The target is the Ig-like V-type domain of rat FAM187A: PWVPQVPIQFHQQRLGHGLIISCPGARPEHAVAWDKDSQPLYRTQYLKGVNRSMRVFIDHGNHLHIRFTQLSDRGIYYCWRQGLKIAGFRLGVTS

The starting design is a helical minibinder of 93 residues: LSLKEFKEEVAKNALKNLKEGAKELEERIIPRLVKAKSPEEVLKAVVEGFKKGGVEIDAEKLRKILAEQPPSEQKMAAISMVMQIIQLYLKSH

Predicted starting complex, target first:
Amino acid sequence: PWVPQVPIQFHQQRLGHGLIISCPGARPEHAVAWDKDSQPLYRTQYLKGVNRSMRVFIDHGNHLHIRFTQLSDRGIYYCWRQGLKIAGFRLGVTS
Amino acid sequence: LSLKEFKEEVAKNALKNLKEGAKELEERIIPRLVKAKSPEEVLKAVVEGFKKGGVEIDAEKLRKILAEQPPSEQKMAAISMVMQIIQLYLKSH
């Protein structure tokens, strides 16, 4: 297989606080796709805009944003670039 | 045939043959990929989506490339691959 196992970084954030996660090596001109628990987090990057009502979105710089964390945000996020899984992020949420 | 070579081949084909804007192509393919529930649905979303825009994709080559990954990961691989093909196409304009 040509898709390697990627490292998973641990992130912790307090409930209700925001965070921004960057995909290593990504640049604004690179298309980056994100998923959570194998489900695509797709809309914002596709439309090249930010819907300000969205709590979880991907900005034009390919960063994943969570504006106000919830316990349901716990899980594993992956970023994908150029057809390849690049990095994983395990998010913990504390109260 | 590597994933990189395949993407470049498709991007060159799109430069010659694509009969619509990149936004229309993206809006047709990506939502279908998001909804795909099997490797075959992923493959069809890409091949049929490009074909409607006038770009033929070798379905067997794409199947082999995607099969290098577990079935559960083929959707995301395809999404990021299509997004890059579109970026390569746009850079050429």

The site centres on the target's strand residues A33, D35 and W80, flanked by loops carrying A31, P40, Q82 and G83. The binder lays helix 5 across this patch, while helix 1 reaches target Q82 to L84 and helix 2 meets target P40, Y42 and Y46. All structures and binding effects here are computed, and would need experiments to confirm them. Each trial makes its mutations in the binder, working from the running best, which at first is the starting design.

What happens with E26→D and V34→L in helix 2? Binder E26 rests on target Y46, and V34 on target P40 and Y42. The pair is predicted to be very harmful and is dropped. Both mutations preserve chemistry but alter reach, so a poorer fit is plausible, though the variant has no reliable bound structure to show it.

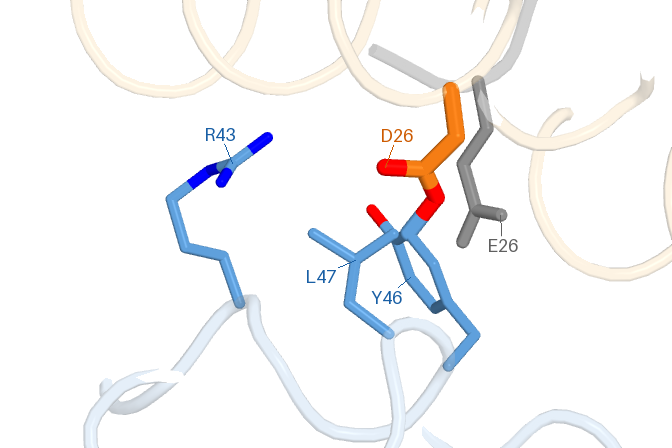
E26→D near target R43, Y46 and L47, with the old side chain in gray, the new one in orange and target residues in blue. In every panel, a dashed line is a polar contact in that particular model; the text goes by what most predictions agree on, which may be fewer bonds.

How does V34→L fare alongside A77→N? Binder V34 sits against target P40 and Y42, while A77 in helix 5 only grazes target W80 and G83. This trial is predicted to diminish binding sharply. Leucine at 34 is common to both losses, which casts suspicion on it without isolating it.

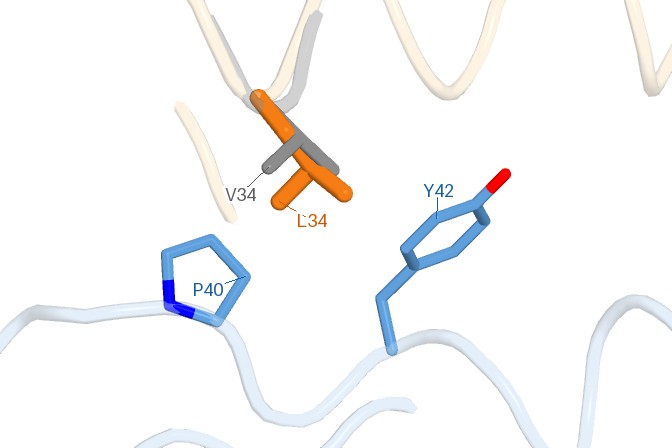
V34→L beside target P40 and Y42, overlaid on the earlier design's pose.

What about V34→I together with K23→R? Both lie in helix 2, where K23 brushes target Y46 and V34 meets target P40 and Y42. The combination is predicted to be harmful. Isoleucine keeps valine's branching but adds a carbon that may fit poorly, although the arginine could equally be responsible.

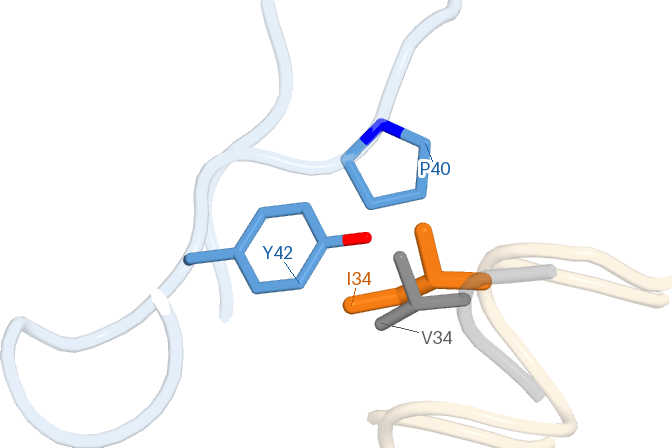
V34→I with target P40 and Y42.

What comes of combining L3→I, E27→I and E68→P? Binder L3 in helix 1 lies on target G83 and L84, E27 in helix 2 touches target Y46, and E68 in helix 4 just reaches target P1 and W2. Binding is predicted to diminish greatly. Proline lacks the backbone NH that a helix uses for hydrogen bonding, so distortion of helix 4 is one possible cause.

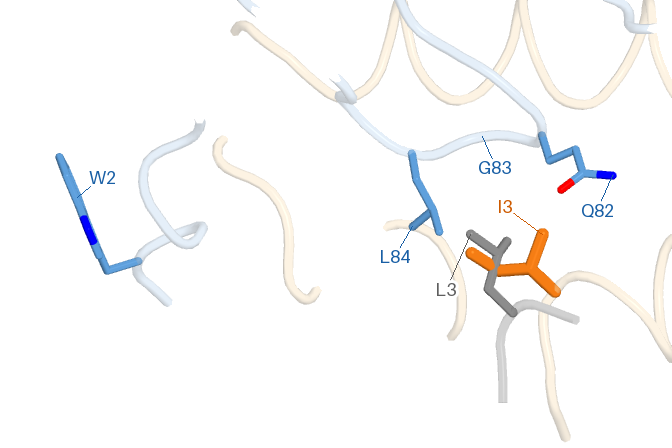
L3→I among target W2, Q82, G83 and L84.

How does the binder respond to P31→I and M81→H? Its P31 in helix 2 has no lasting contact with the target, and M81 in helix 5 skims target G83. These mutations are predicted to diminish binding. Such sparse contacts do not explain the loss.

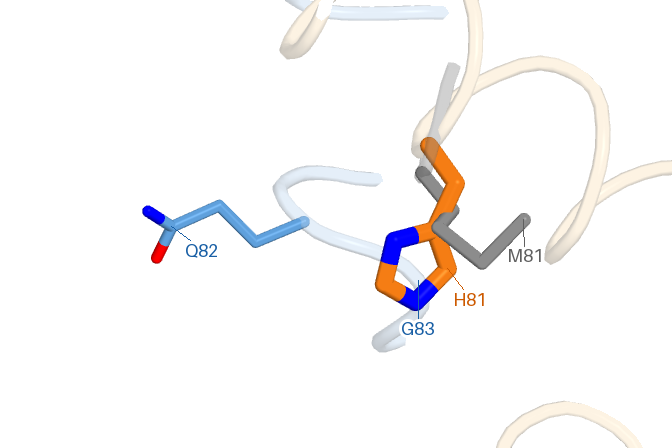
M81→H near target Q82 and G83.

What do E68→K, A77→Y and S80→I do together? Binder E68 lightly touches target P1 and W2, as A77 does target W80 and G83. Binder S80 in helix 5 nestles against target G83 and hydrogen-bonds to its backbone. The set is predicted to be harmful. Isoleucine has no hydroxyl to offer that backbone, a likely cost, though the other mutations may contribute.

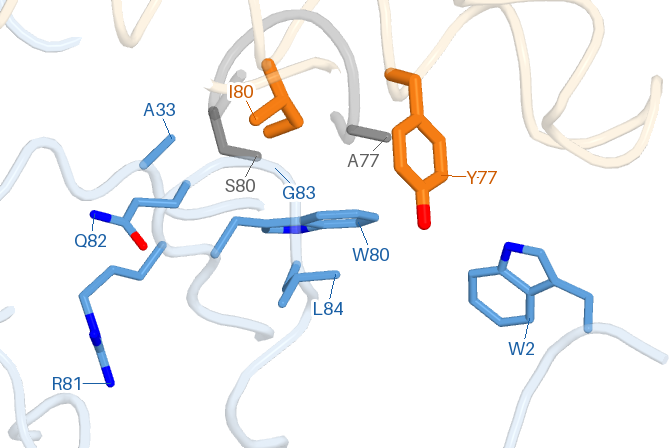
S80→I and A77→Y facing target residues including A33, W80 and G83.

What if helix 5 takes M76→F, S80→I and Q84→K? Binder M76 spans target A33, D35, P40 and W80, S80 bonds to the backbone of target G83, and Q84 leans on target Q82. The trial is predicted to diminish binding severely. A rigid ring may not follow this surface as flexible methionine does, but its effect cannot be separated from the others.

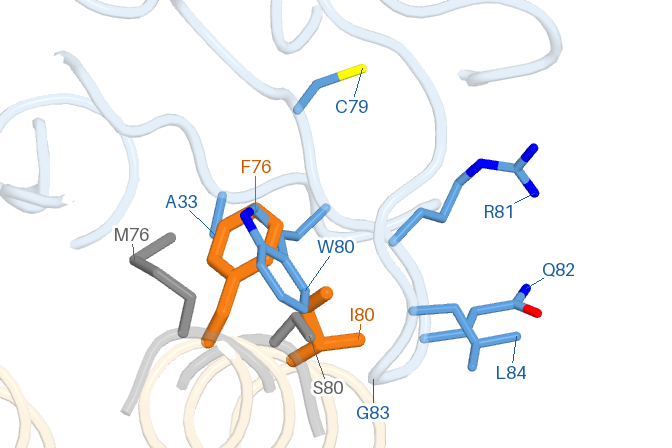
M76→F and S80→I near target A33, W80 and G83, placed on the earlier design's pose.

Where do E68→R and M76→Q lead? Binder E68 is at the fringe, by target P1 and W2, whereas M76 sits centrally on target A33, D35, P40 and W80. They are predicted to be very harmful. Glutamine is about as long as methionine but polar, so the loss may reflect weaker hydrophobic packing.

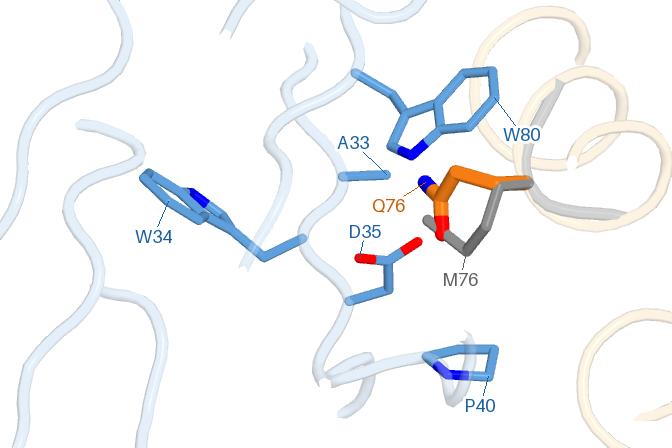
M76→Q superimposed on the earlier design's pose, with target A33, W34, D35, P40 and W80.

What is the effect of L3→Y, E68→D and Q84→D? Binder L3 covers target G83 and L84, E68 grazes target P1 and W2, and Q84 contacts target Q82. Predicted binding diminishes steeply. Tyrosine may be too bulky beside the target loop, or aspartate at 84 too short to reach it; aspartate also tends to destabilize helices.

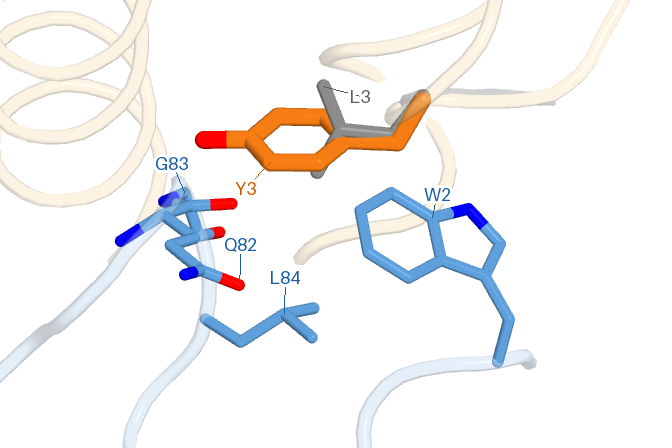
L3→Y set on the earlier design's pose beside target W2, Q82, G83 and L84.

How do K7→I and P31→E compare with the running best? Binder K7 in helix 1 hydrogen-bonds to the backbone of target Q82, while P31 has no regular partner on the target. The pair is predicted to boost binding greatly, and both mutations are carried forward in the new running best.

Binder I7 now packs against target Q82 in place of the hydrogen bond, and E31 still makes no consistent contact. Elsewhere, binder Q84 gains a hydrogen bond to the backbone of target A31, and binder Q69 leaves target V3. Nonpolar packing at 7 may help, or replacing proline with helix-friendly glutamate may steady helix 2. Neither mutation can take the credit alone, and removing that proline was not enough when P31→I came with M81→H.

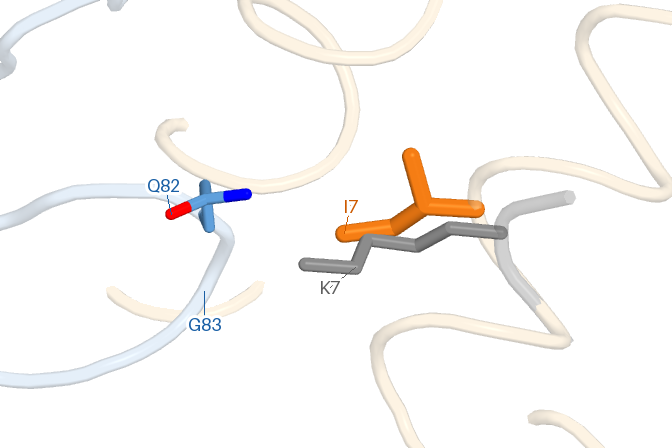
K7→I next to target Q82 and G83.

What follows from adding K37→S, M76→F and S80→I? Binder K37 lies in a loop with no persistent target contact. In the running best, M76 touches target A33, W34, D35, P40 and W80, while S80 sits against target W80 and G83 and bonds to the backbone of target Q82 and G83. The additions are predicted to be very harmful. The helix 5 mutations seem the likelier cause, since they add bulk where the fit is close.

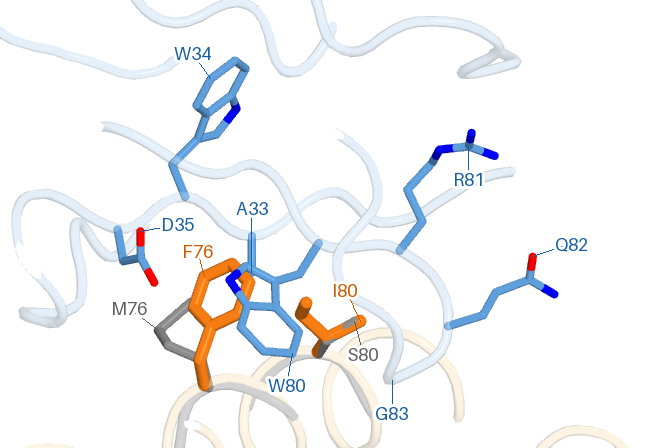
M76→F and S80→I overlaid on the earlier design's pose, amid target A33 to D35 and W80 to G83.

How do L3→F, E26→H and K75→R play out? Binder L3 rests on target G83 and L84, E26 now only brushes target Y42, and K75 in helix 5 lies along target P40. Together they are predicted to diminish binding strongly. Isoleucine, tyrosine and phenylalanine at 3 have all appeared in losing variants, hinting that leucine's shape suits this spot, though none was tried alone.

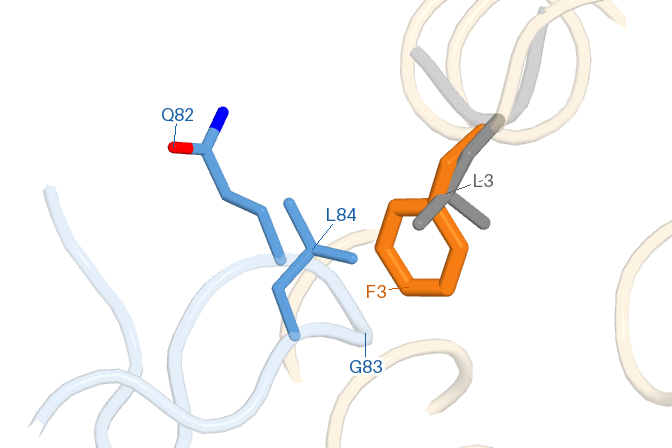
L3→F by target Q82, G83 and L84, shown on the earlier design's pose.

What results from I30→S, M76→N and A77→Q? Binder I30 in helix 2 meets target Y42, M76 fills the central patch, and A77 now rests on target W80. This trial is predicted to be highly harmful. Each mutation turns a nonpolar side chain polar, and shorter asparagine at 76 probably leaves hydrophobic target surface poorly covered.

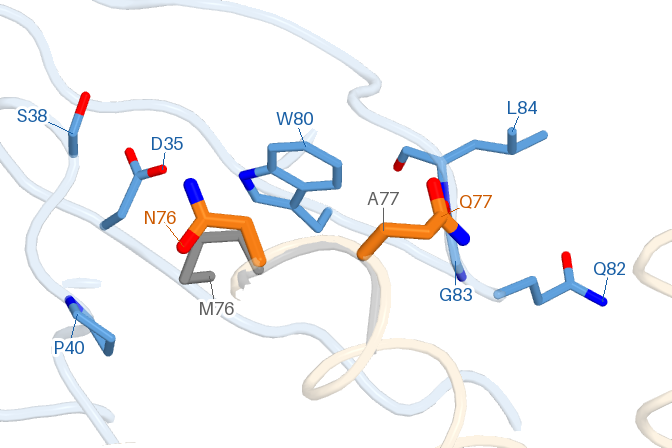
M76→N and A77→Q on the earlier design's pose, near target D35, P40, W80 and G83.

What do M76→F and S80→I do on their own? Binder M76 reaches from target P40 across A33 to W80, and binder S80 holds the backbone of target Q82 and G83. Binding is predicted to diminish sharply. The pair is therefore enough for a large loss without K37→S. Crowding or the missing hydroxyl could explain it, but the share of each mutation is unresolved.

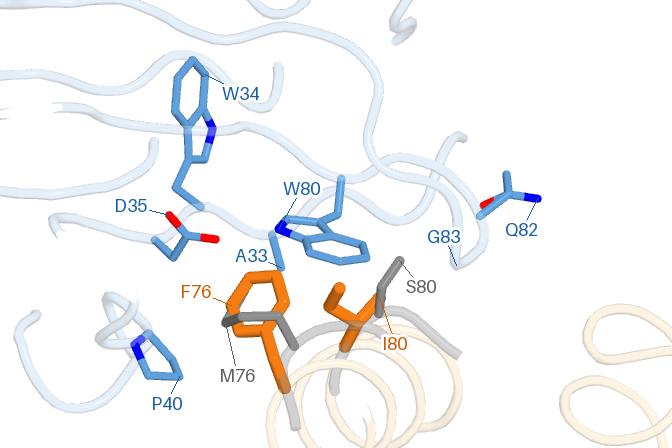
M76→F and S80→I with target residues including A33, P40, W80 and G83.

What happens when Q69→Y, K75→V and A77→P are combined? Binder Q69, in a loop, hydrogen-bonds to the backbone of target G83, while K75 touches target P40 and A77 touches target W80. The combination is predicted to be very harmful. Proline may kink the main binding helix, and tyrosine may be unable to reproduce the glutamine's bond.

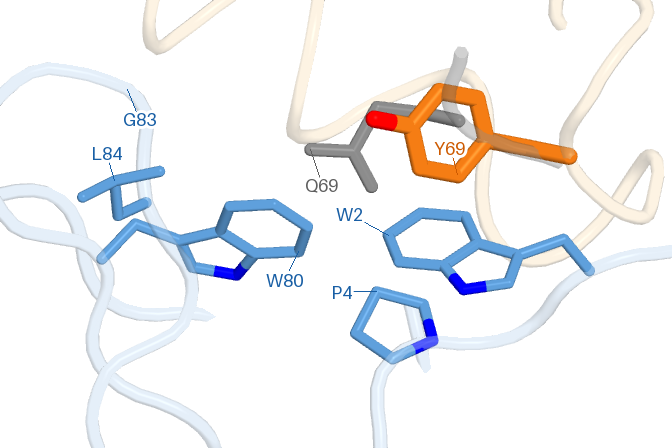
Q69→Y among target W2, P4, W80, G83 and L84.

How does helix 5 fare with S80→N, M83→E and Q87→A? Binder S80 bonds to the backbone of target Q82 and G83, and M83 covers target A31 and A33. Binder Q87 lies along target E29 to A31, bonding to the backbone at both ends of that stretch. These mutations are predicted to diminish binding greatly. Likely costs include a charge placed against alanines, a larger side chain at 80 and the loss of the amide at 87.

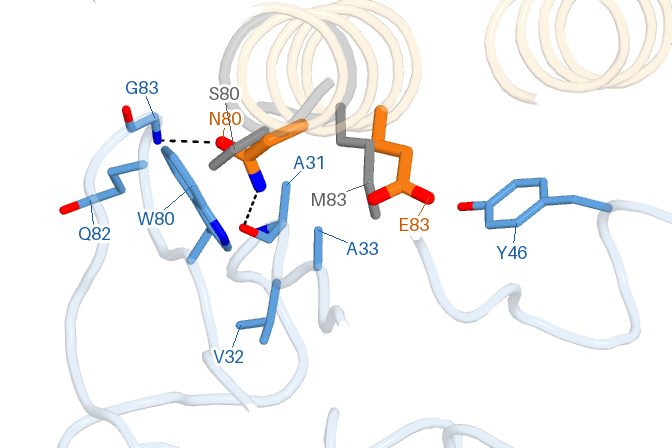
S80→N and M83→E opposite target A31 to A33, Y46, W80, Q82 and G83.

What about E73→D, A77→K and Q84→E, also in helix 5? Binder E73 touches target W80 and forms a salt bridge with target K85, and A77 rests on the same tryptophan. Binder Q84 contacts target Q82 and bonds to the backbone of target A31. The set is predicted to be helpful, and all three mutations join the running best.

Binder D73 keeps both the salt bridge and the packing. Binder K77 lies against target W80 and G83 and adds a hydrogen bond to the G83 backbone, while binder E84 stays on target Q82 but loses the bond to target A31. Elsewhere, binder Q69 gains packing on target W80, and binder I7, S80 and Q87 lose theirs on target Q82, G83 and A31, respectively. Lysine may suit position 77 because its long hydrocarbon stem can follow the tryptophan while its amine reaches a backbone carbonyl, although no trial isolates it.

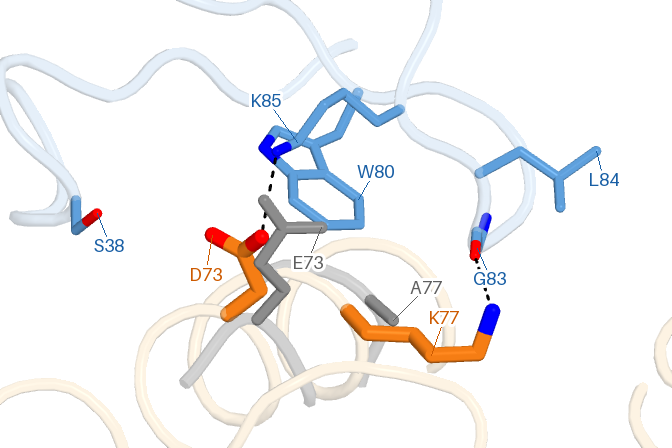
E73→D and A77→K beside target S38, W80, G83, L84 and K85.

Which design is best overall? It carries K7→I, P31→E, E73→D, A77→K and Q84→E, which together are predicted to boost binding greatly over the start.

Its sequence is: LSLKEFIEEVAKNALKNLKEGAKELEERIIERLVKAKSPEEVLKAVVEGFKKGGVEIDAEKLRKILAEQPPSDQKMKAISMVMEIIQLYLKSH

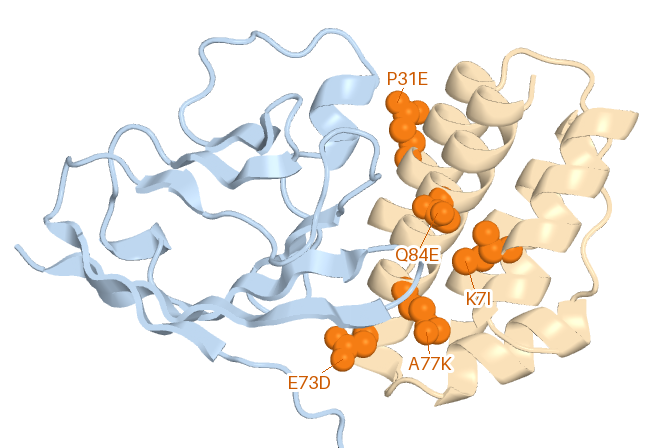
The whole final complex, with the target in pale blue, the binder in pale orange and side chains that differ from the start as orange spheres.

What does this target want from a binder? The predictions favor an interface carried by helix 5, with flexible nonpolar side chains at its centre: M76 over target A33 to D35, P40 and W80, and M83 over target A31 to A33. Around them, polar side chains engage the target's backbone, with small S80 at target Q82 and G83, long K77 at target G83, and Q87 at target E29. An acidic residue at binder position 73 pairs with target K85. Binder V34, K75 and I79 surround target P40, and binder L3 covers target G83 and L84. The favored I7 and E31 come as a pair, and D73, K77 and E84 as a set.

The predictions argue against polar replacements for binder M76, the bulky F76 and I80 pair, and new prolines in helices. They also lean against enlarging binder V34, reshaping L3 or placing a charge at 83. Because every trial combines mutations, these cautions are firmer for the combinations than for any single residue.